Student: What is the target?

Tutor: An EVE domain-containing protein from a Candidatus Bathyarchaeota archaeon. The site spans a helix, several strands and nearby loops.

Student: The target sequence is: MTSSSPPKNYVLRIVKEEWCQRVFSTKRYFPGVPRRWNPGDMIFLVHKVGKADSLIGYGVIEEFVEKEELPEDERRVCEEMGWRGVIVFNELYKIDPPVPVKDTILSAVEARGKYLHGYPLTDEQVESILRTVKAKVSLKEAR

The starting binder, a nanobody, is: QVQLQESGGGLVQPGGSLRLSCAASGTLFFAFSVGWYRQAPGKERELVASITLLGRAKYAESVEGRFTISRDNVKNTLYLQMNSLKPEDTAMYYCRDRRFGSWGQGTQVTVSS

The predicted pose of the binder on its target:
Amino acid sequence: MTSSSPPKNYVLRIVKEEWCQRVFSTKRYFPGVPRRWNPGDMIFLVHKVGKADSLIGYGVIEEFVEKEELPEDERRVCEEMGWRGVIVFNELYKIDPPVPVKDTILSAVEARGKYLHGYPLTDEQVESILRTVKAKVSLKEAR
Amino acid sequence: QVQLQESGGGLVQPGGSLRLSCAASGTLFFAFSVGWYRQAPGKERELVASITLLGRAKYAESVEGRFTISRDNVKNTLYLQMNSLKPEDTAMYYCRDRRFGSWGQGTQVTVSS
């Protein structure tokens, strides 16, 4: 007997600019948030651009590889950084130029003082954000 | 819950045309790449064509030049225009996106004289 929950959607932050470049060049993200990452889950990526948190991309998870299953050198980096493993994206799109979070329905989350990193999104919220992004900028597929 | 509705199949003579449609009920079915797959009796399911959110299409070699995949992001509908149909195109055809793992019932395409 199997019954699976529908895919979930989250926001994840990227702190360093070099990690933004790495995510789009490798389609891999190393989360520190203790959460189950399932195939089909959707991630919005946020990075602070100037003084504004901004959407820089989004993707769908293909798999999550626990740090214990990674090559030793990657496992050690995960241990040092507090990362749980790696999210591998099946598809990943770059939002260029970035769209400030405040221009989306996520502004209400920030107004209530809630932390965006790991924040869950409903499908309706995702649809709203994507509609805003597509109206303002072009998407670029990470290949 | 993903609810996929494939339609447009039928019986057609070699050289004929059919247009398949896939409508999804649900909010995010077409947020990513979507595709058509087919399965002939006794064979494994194979990818026929896929199209990204941005409209970039890919085709199996056996159908390139004859089939055209397209998507209508307003209606959340995926299409497969099938021209110059051959008996080897006979199969059950399914649509699917990257987020959802369940297969629908499909729509039968039969190419026979």
């Amino acid at each position: 007997m199997t019954s699976s929950s529908p895919p979930k959607n989250y926001v994840l932050r990227i702190v360093k600019e070099e990690w933004c470049q790495r995510v789009f060049s490798t389609k891999r993200y190393f989360p520190g948030v203790p959460r189950r990452w399932n195939p089909g889950d959707m991630i919005f990526l946020v990075h602070k651009v100037g003084k504004a948190d901004s959407l820089i991309g989004y993707g769908v998870i293909e798999e999550f590889v626990e740090k214990e299953e990674l090559p030793e050198d990657e496992r050690r980096v995960c241990e040092e950084m507090g990362w749980r493993g790696v999210i591998v994206f099946n598809e990943l799109y770059k939002i260029d130029p970035p769209v400030p979070v405040k221009d989306t329905i996520l502004s209400a989350v920030e107004a209530r003082g809630k932390y965006l990193h790991g924040y869950p999104l409903t499908d309706e919220q995702v649809e709203s954000i994507l509609r805003t992004v597509k109206a303002k900028v072009s998407l670029k597929e990470a290949r | 819950q993903v609810q996929l509705q494939e339609s447009g199949g039928g019986l057609v003579q070699p050289g004929g045309s059919l247009r398949l449609s896939c409508a999804a009920s649900g909010t995010l079915f077409f947020a990513f790449s979507v595709g058509w797959y087919r399965q002939a009796p006794g064979k494994e399911r194979e990818l026929v064509a896929s199209i990204t959110l941005l409209g970039r299409a890919k085709y199996a070699e056996s159908v390139e030049g004859r089939f055209t995949i397209s998507r209508d992001n307003v209606k959340n509908t995926l299409y497969l225009q099938m021209n110059s149909l051959k008996p080897e195109d006979t199969a059950m055809y399914y649509c699917r996106d990257r987020r959802f793992g369940s297969w629908g019932q499909g729509t039968q395409v039969t190419v026979s004289s």

How should I read the results?

Tutor: Every structure and binding outcome here comes from prediction, not measurement. Numbering is sequential along each chain, without an antibody scheme. Mutations are always in the binder, and each mutant is compared with the template, the best design so far.

Student: What about L to D at position 53 and L to W at 54? In CDR2, both leucines touch target Y93; the first also reaches K134, the second L139 and K140.

Tutor: Predicted binding is far weaker, with no reliable pose. A charge and a bulky ring may suit this partly hydrophobic patch poorly.

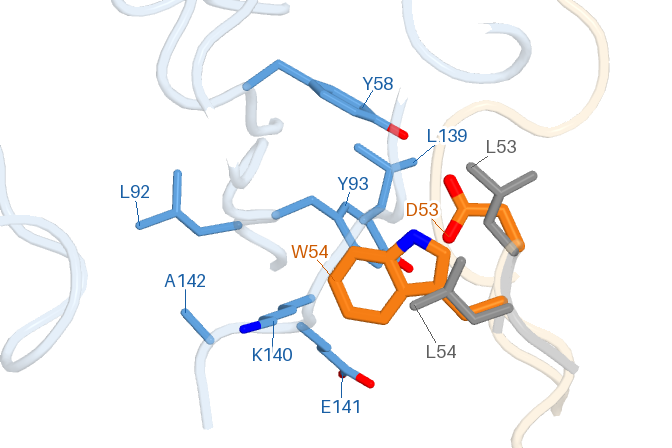
Mutations L to D at 53 and L to W at 54, overlaid on the template's pose near target Y93 and L139, with old side chains gray, new ones orange and target residues blue. These views use one predicted model apiece and draw its polar contacts as dashes; only those that persist from model to model count as bonds in the text.

Student: And R to N at position 98 with F to Y at 100? In CDR3, the arginine touches target V60, hydrogen-bonds to N90 and salt-bridges E91; the phenylalanine has no steady partner.

Tutor: Predicted affinity is higher, making this the template. Binder N98 hydrogen-bonds to target N90 and E91, and Y100 rests on target P7. Either could explain the gain.

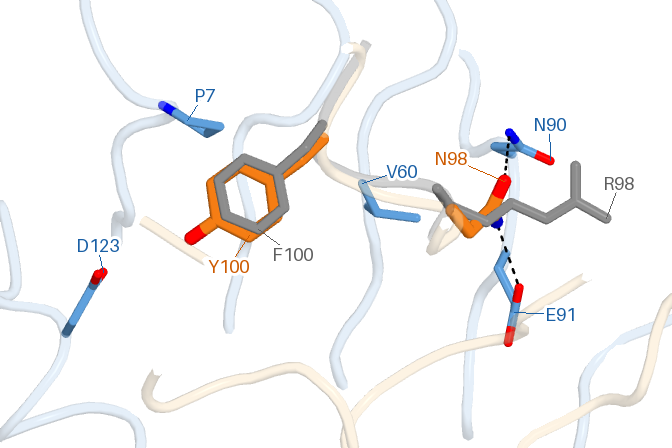
R to N at 98 and F to Y at 100, near target P7, N90 and E91.

Student: Next, F to W at position 30 and L to A at 53? The CDR1 phenylalanine grazes target K134; the leucine contacts Y93, including through a backbone hydrogen bond.

Tutor: Predicted binding is stronger, and both carry forward. The tryptophan lies against target L130, R131 and K134, plausibly covering more helix, while alanine keeps both Y93 interactions.

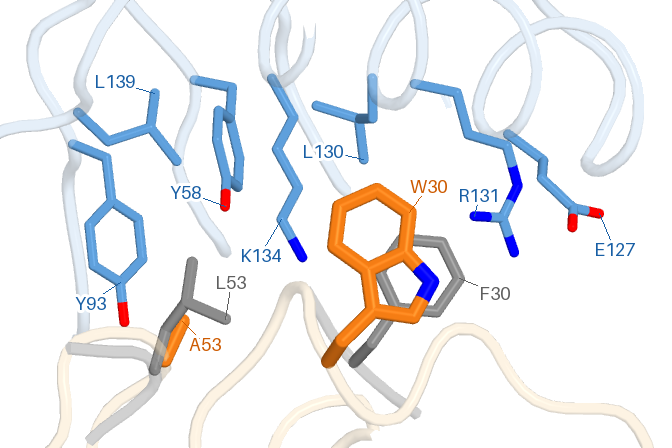
F to W at 30 and L to A at 53, near target Y93, L130 and R131.

Student: How about T to P at position 52 and Y to H at 100? The threonine hydrogen-bonds to target E141; the tyrosine now rests on P39 and G40.

Tutor: Predicted affinity is much lower. Proline, lacking the hydroxyl, only brushes target Y93, and histidine finds no steady partner. Binder R56 also loses its salt bridge to target E141, so lost polar anchoring may matter.

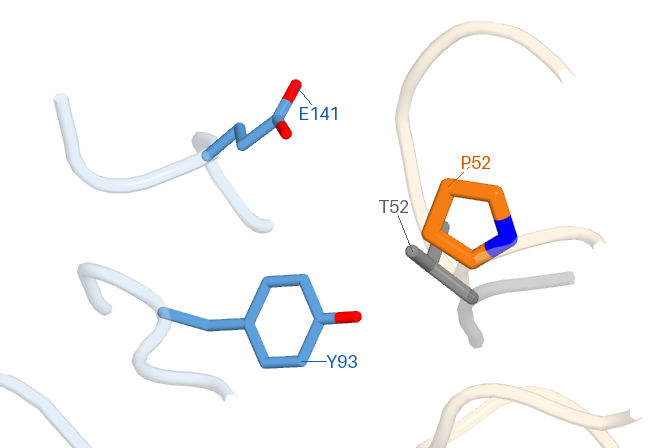
T to P at 52, near target Y93 and E141.

Student: L to I at position 54 with N to D at 98? The leucine touches target Y93 and L139 through E141; the asparagine hydrogen-bonds to N90 and E91.

Tutor: Predicted binding is weaker. Isoleucine misses target Y93, and aspartate touches only V60, perhaps repelled by E91.

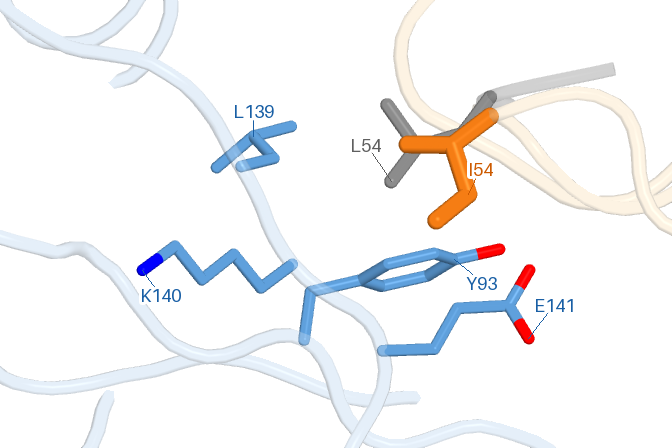
L to I at 54, near target Y93 and L139.

Student: What about T to K at position 27 and W to F at 30? The threonine has no steady contact; the tryptophan covers target L130, R131 and K134.

Tutor: Predicted affinity is higher, so this becomes the template. Lysine meets target D123, E124 and E127, salt-bridging E124, while phenylalanine sits on E127, L130 and R131. A positive charge likely suits this acidic stretch, though its effect isn't isolated.

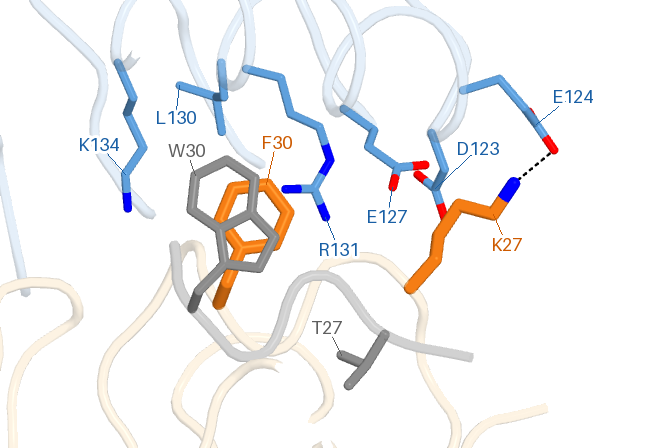
T to K at 27 and W to F at 30, near target E124, E127 and L130.

Student: And A to V at both positions 31 and 53? Their backbones hydrogen-bond to target Y58 and Y93, respectively.

Tutor: Predicted binding is far weaker. The valines touch target L130 and Y93, but both hydrogen bonds disappear, as does binder K27's salt bridge. Branched side chains may hold the backbone away.

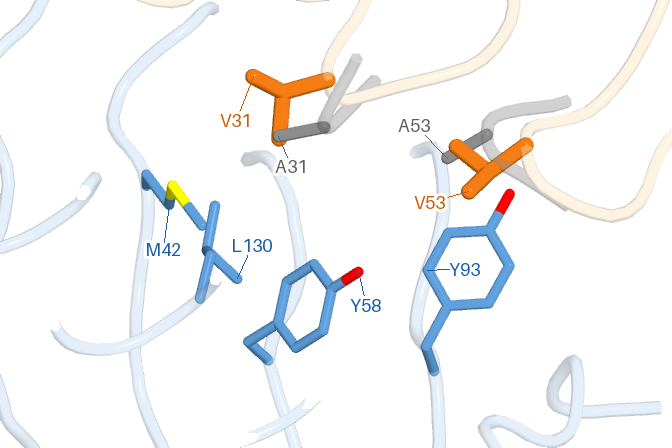
A to V at 31 and 53, near target Y58, Y93 and L130.

Student: F to K at position 30 with N to T at 98? The ring sits on target E127, L130 and R131; the asparagine touches N90 and hydrogen-bonds to E91.

Tutor: This mutant has much lower predicted affinity. Threonine keeps the hydrogen bond, but lysine merely skims target K134, suggesting that lost helix packing hurts.

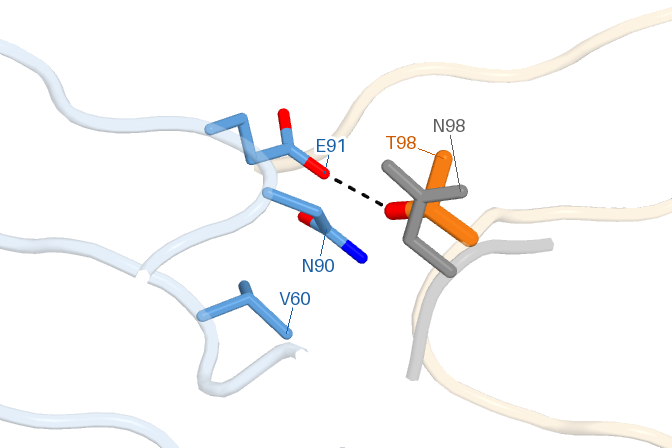
N to T at 98, near target N90 and E91.

Student: Next, L to M at position 54 and R to N at 99? The leucine lies by target Y93 and L139. The arginine touches P7, hydrogen-bonds to N9 and G40's backbone, and salt-bridges D123.

Tutor: Predicted binding is much weaker, and no dependable pose emerges. Asparagine, short and neutral, probably cannot replace that network.

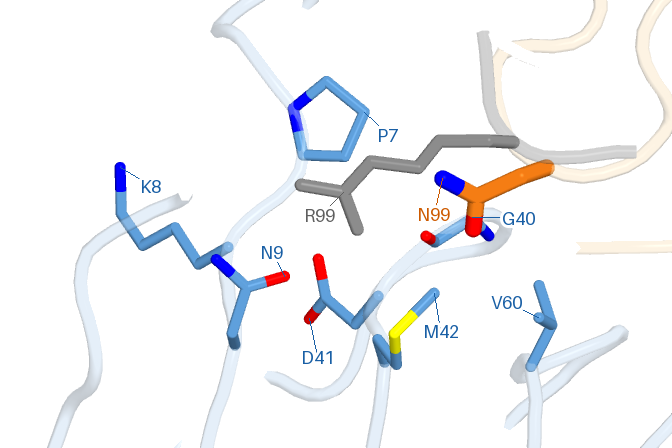
R to N at 99, overlaid on the template's pose near target P7, N9 and G40.

Student: What about F to R at position 30, again with L to M at 54? The ring covers target L130 and its helix neighbours; the leucine spans Y93 and L139 through E141.

Tutor: Predicted affinity is far lower. Methionine keeps most contacts except target K140, while arginine only grazes E127 and K134. Nearby target R131 and K134 may disfavor another positive charge.

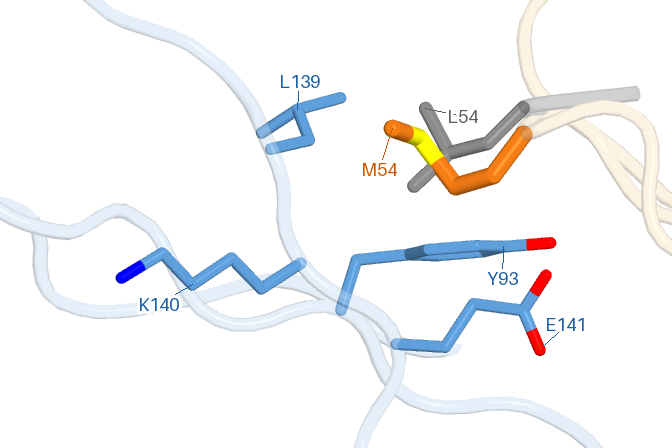
L to M at 54, near target Y93, L139 and K140.

Student: F to Y at position 30 and R to K at 56? The ring touches target E127, L130 and R131; the arginine salt-bridges E141.

Tutor: Predicted binding is about the same, and the template stays. Tyrosine retains only target L130, and lysine touches E141 without the bridge. Keeping a ring and a charge may suffice.

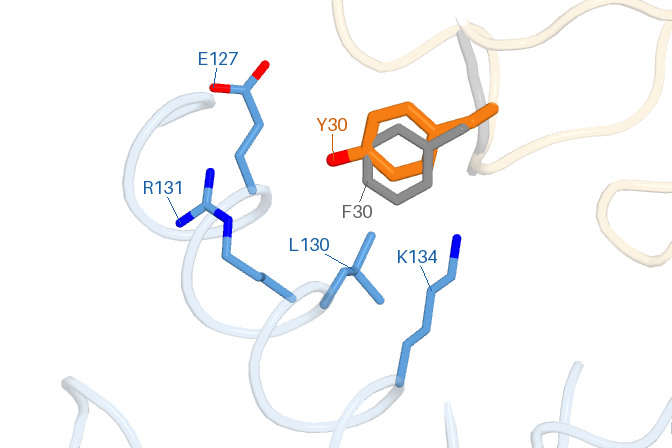
F to Y at 30, near target E127, L130 and R131.

Student: And R to Y at position 56 with R to S at 99? These arginines salt-bridge target E141 and D123, respectively.

Tutor: Predicted affinity is much lower, without a trustworthy pose. Removing both positive charges plausibly loosens two separate anchors.

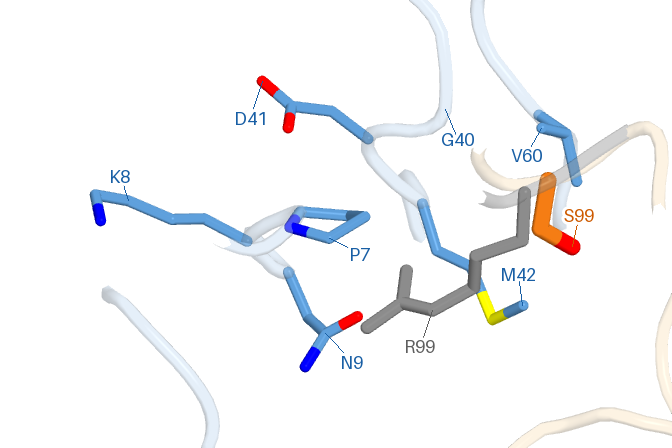
R to S at 99, overlaid on the template's pose near target N9 and G40.

Student: How about L to F at position 28 and L to G at 54? The first touches target D123, V126 and E127; the second, Y93 and L139 through E141.

Tutor: Far weaker binding is predicted. Phenylalanine adds target L130, but glycine hardly reaches Y93, probably leaving a gap. Binder F30 also loses some helix contact.

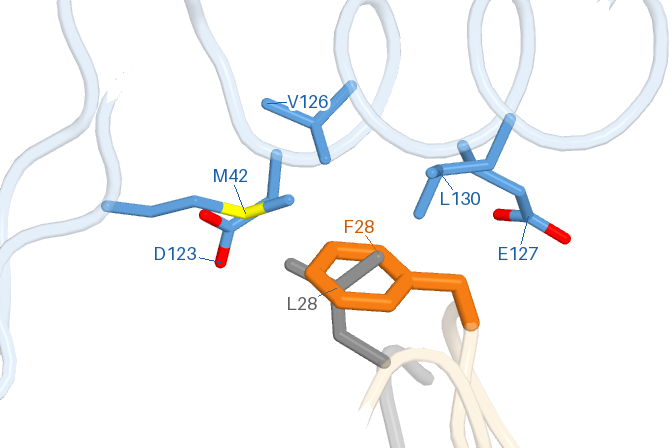
L to F at 28, near target V126, E127 and L130.

Student: K to T at position 27 with R to P at 99? The lysine salt-bridges target E124; the arginine engages P7, N9, G40 and D123.

Tutor: Predicted binding is much weaker, and the pose is uncertain. Earlier templates managed with threonine at 27, so proline is the likelier cause.

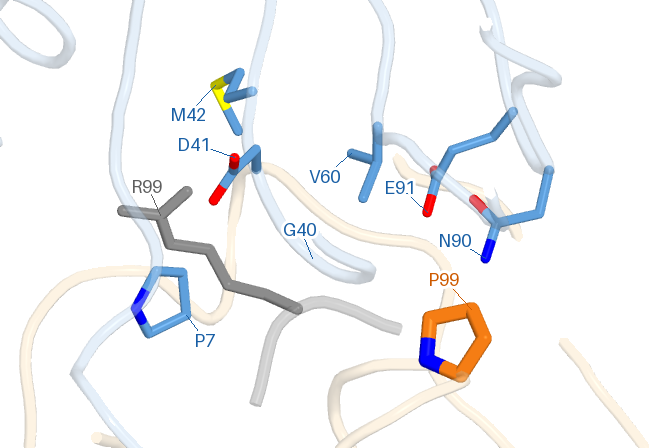
R to P at 99, overlaid on the template's pose near target P7 and G40.

Student: What about L to A at position 54 and N to L at 98? The leucine touches target Y93 and L139 through E141; the asparagine hydrogen-bonds to E91.

Tutor: Predicted affinity is far lower. Alanine misses target L139 and K140, while the new leucine touches V60, N90 and E91 without hydrogen bonding. Both losses could contribute.

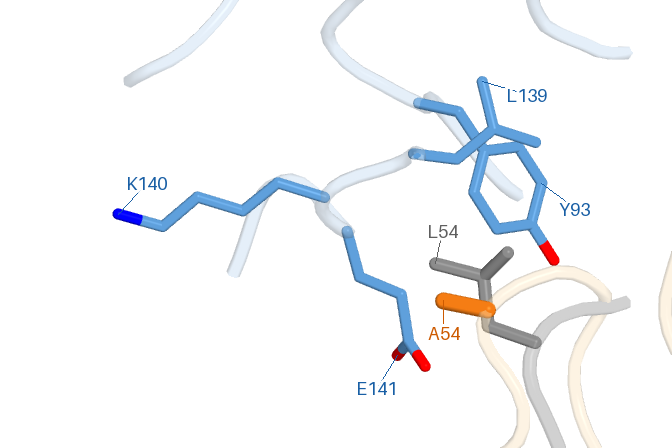
L to A at 54, near target Y93, L139 and K140.

Student: And L to F at position 54 with R to H at 56? Both contact target E141, the arginine through a salt bridge; the leucine also meets Y93, L139 and K140.

Tutor: Predicted binding is far weaker. Phenylalanine keeps only target Y93 and L139, and histidine scarcely reaches E141, so the hold on that strand probably loosens.

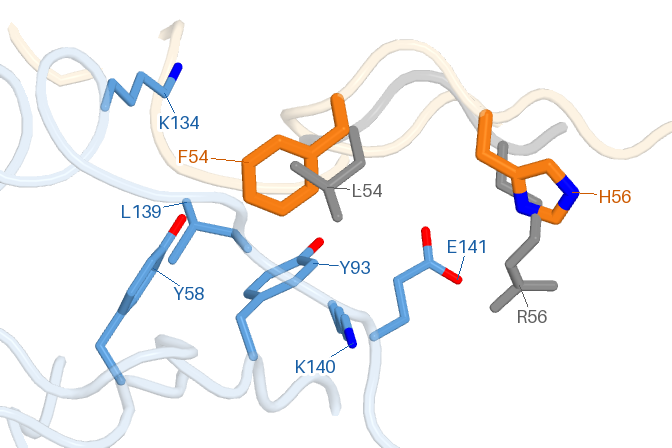
L to F at 54 and R to H at 56, near target Y93, L139 and E141.

Student: Which design is best overall?

Tutor: The one combining T to K at position 27, L to A at 53, R to N at 98 and F to Y at 100. Its modelled interface is confident, and its predicted affinity is far higher than at the start.

Its sequence is: QVQLQESGGGLVQPGGSLRLSCAASGKLFFAFSVGWYRQAPGKERELVASITALGRAKYAESVEGRFTISRDNVKNTLYLQMNSLKPEDTAMYYCRDNRYGSWGQGTQVTVSS

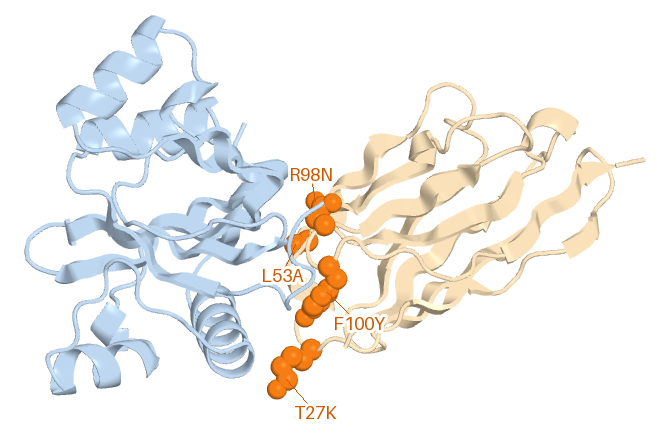
The final complex, with the target pale blue, the binder pale orange and side chains that differ from the start as orange spheres.

Student: So what does this target want?

Tutor: Mutations came in pairs, so individual preferences are inferences. Along the target helix, the predictions favor lysine at binder position 27 and an aromatic ring at 30. They favor alanines at 31 and 53, preserving backbone hydrogen bonds, and leucine at 54 against target Y93 and L139.

For polar contacts, they favor threonine at 52 and a positive side chain at 56 facing target E141, asparagine at 98 beside target E91, and tyrosine at 100 by target P7. Arginine at 99 looks especially important, since no mutant lacking it has a reliable pose. They disfavor positive charge at 30, negative charge at 53 or 98, proline at 52 or 99, and every tested replacement of binder L54.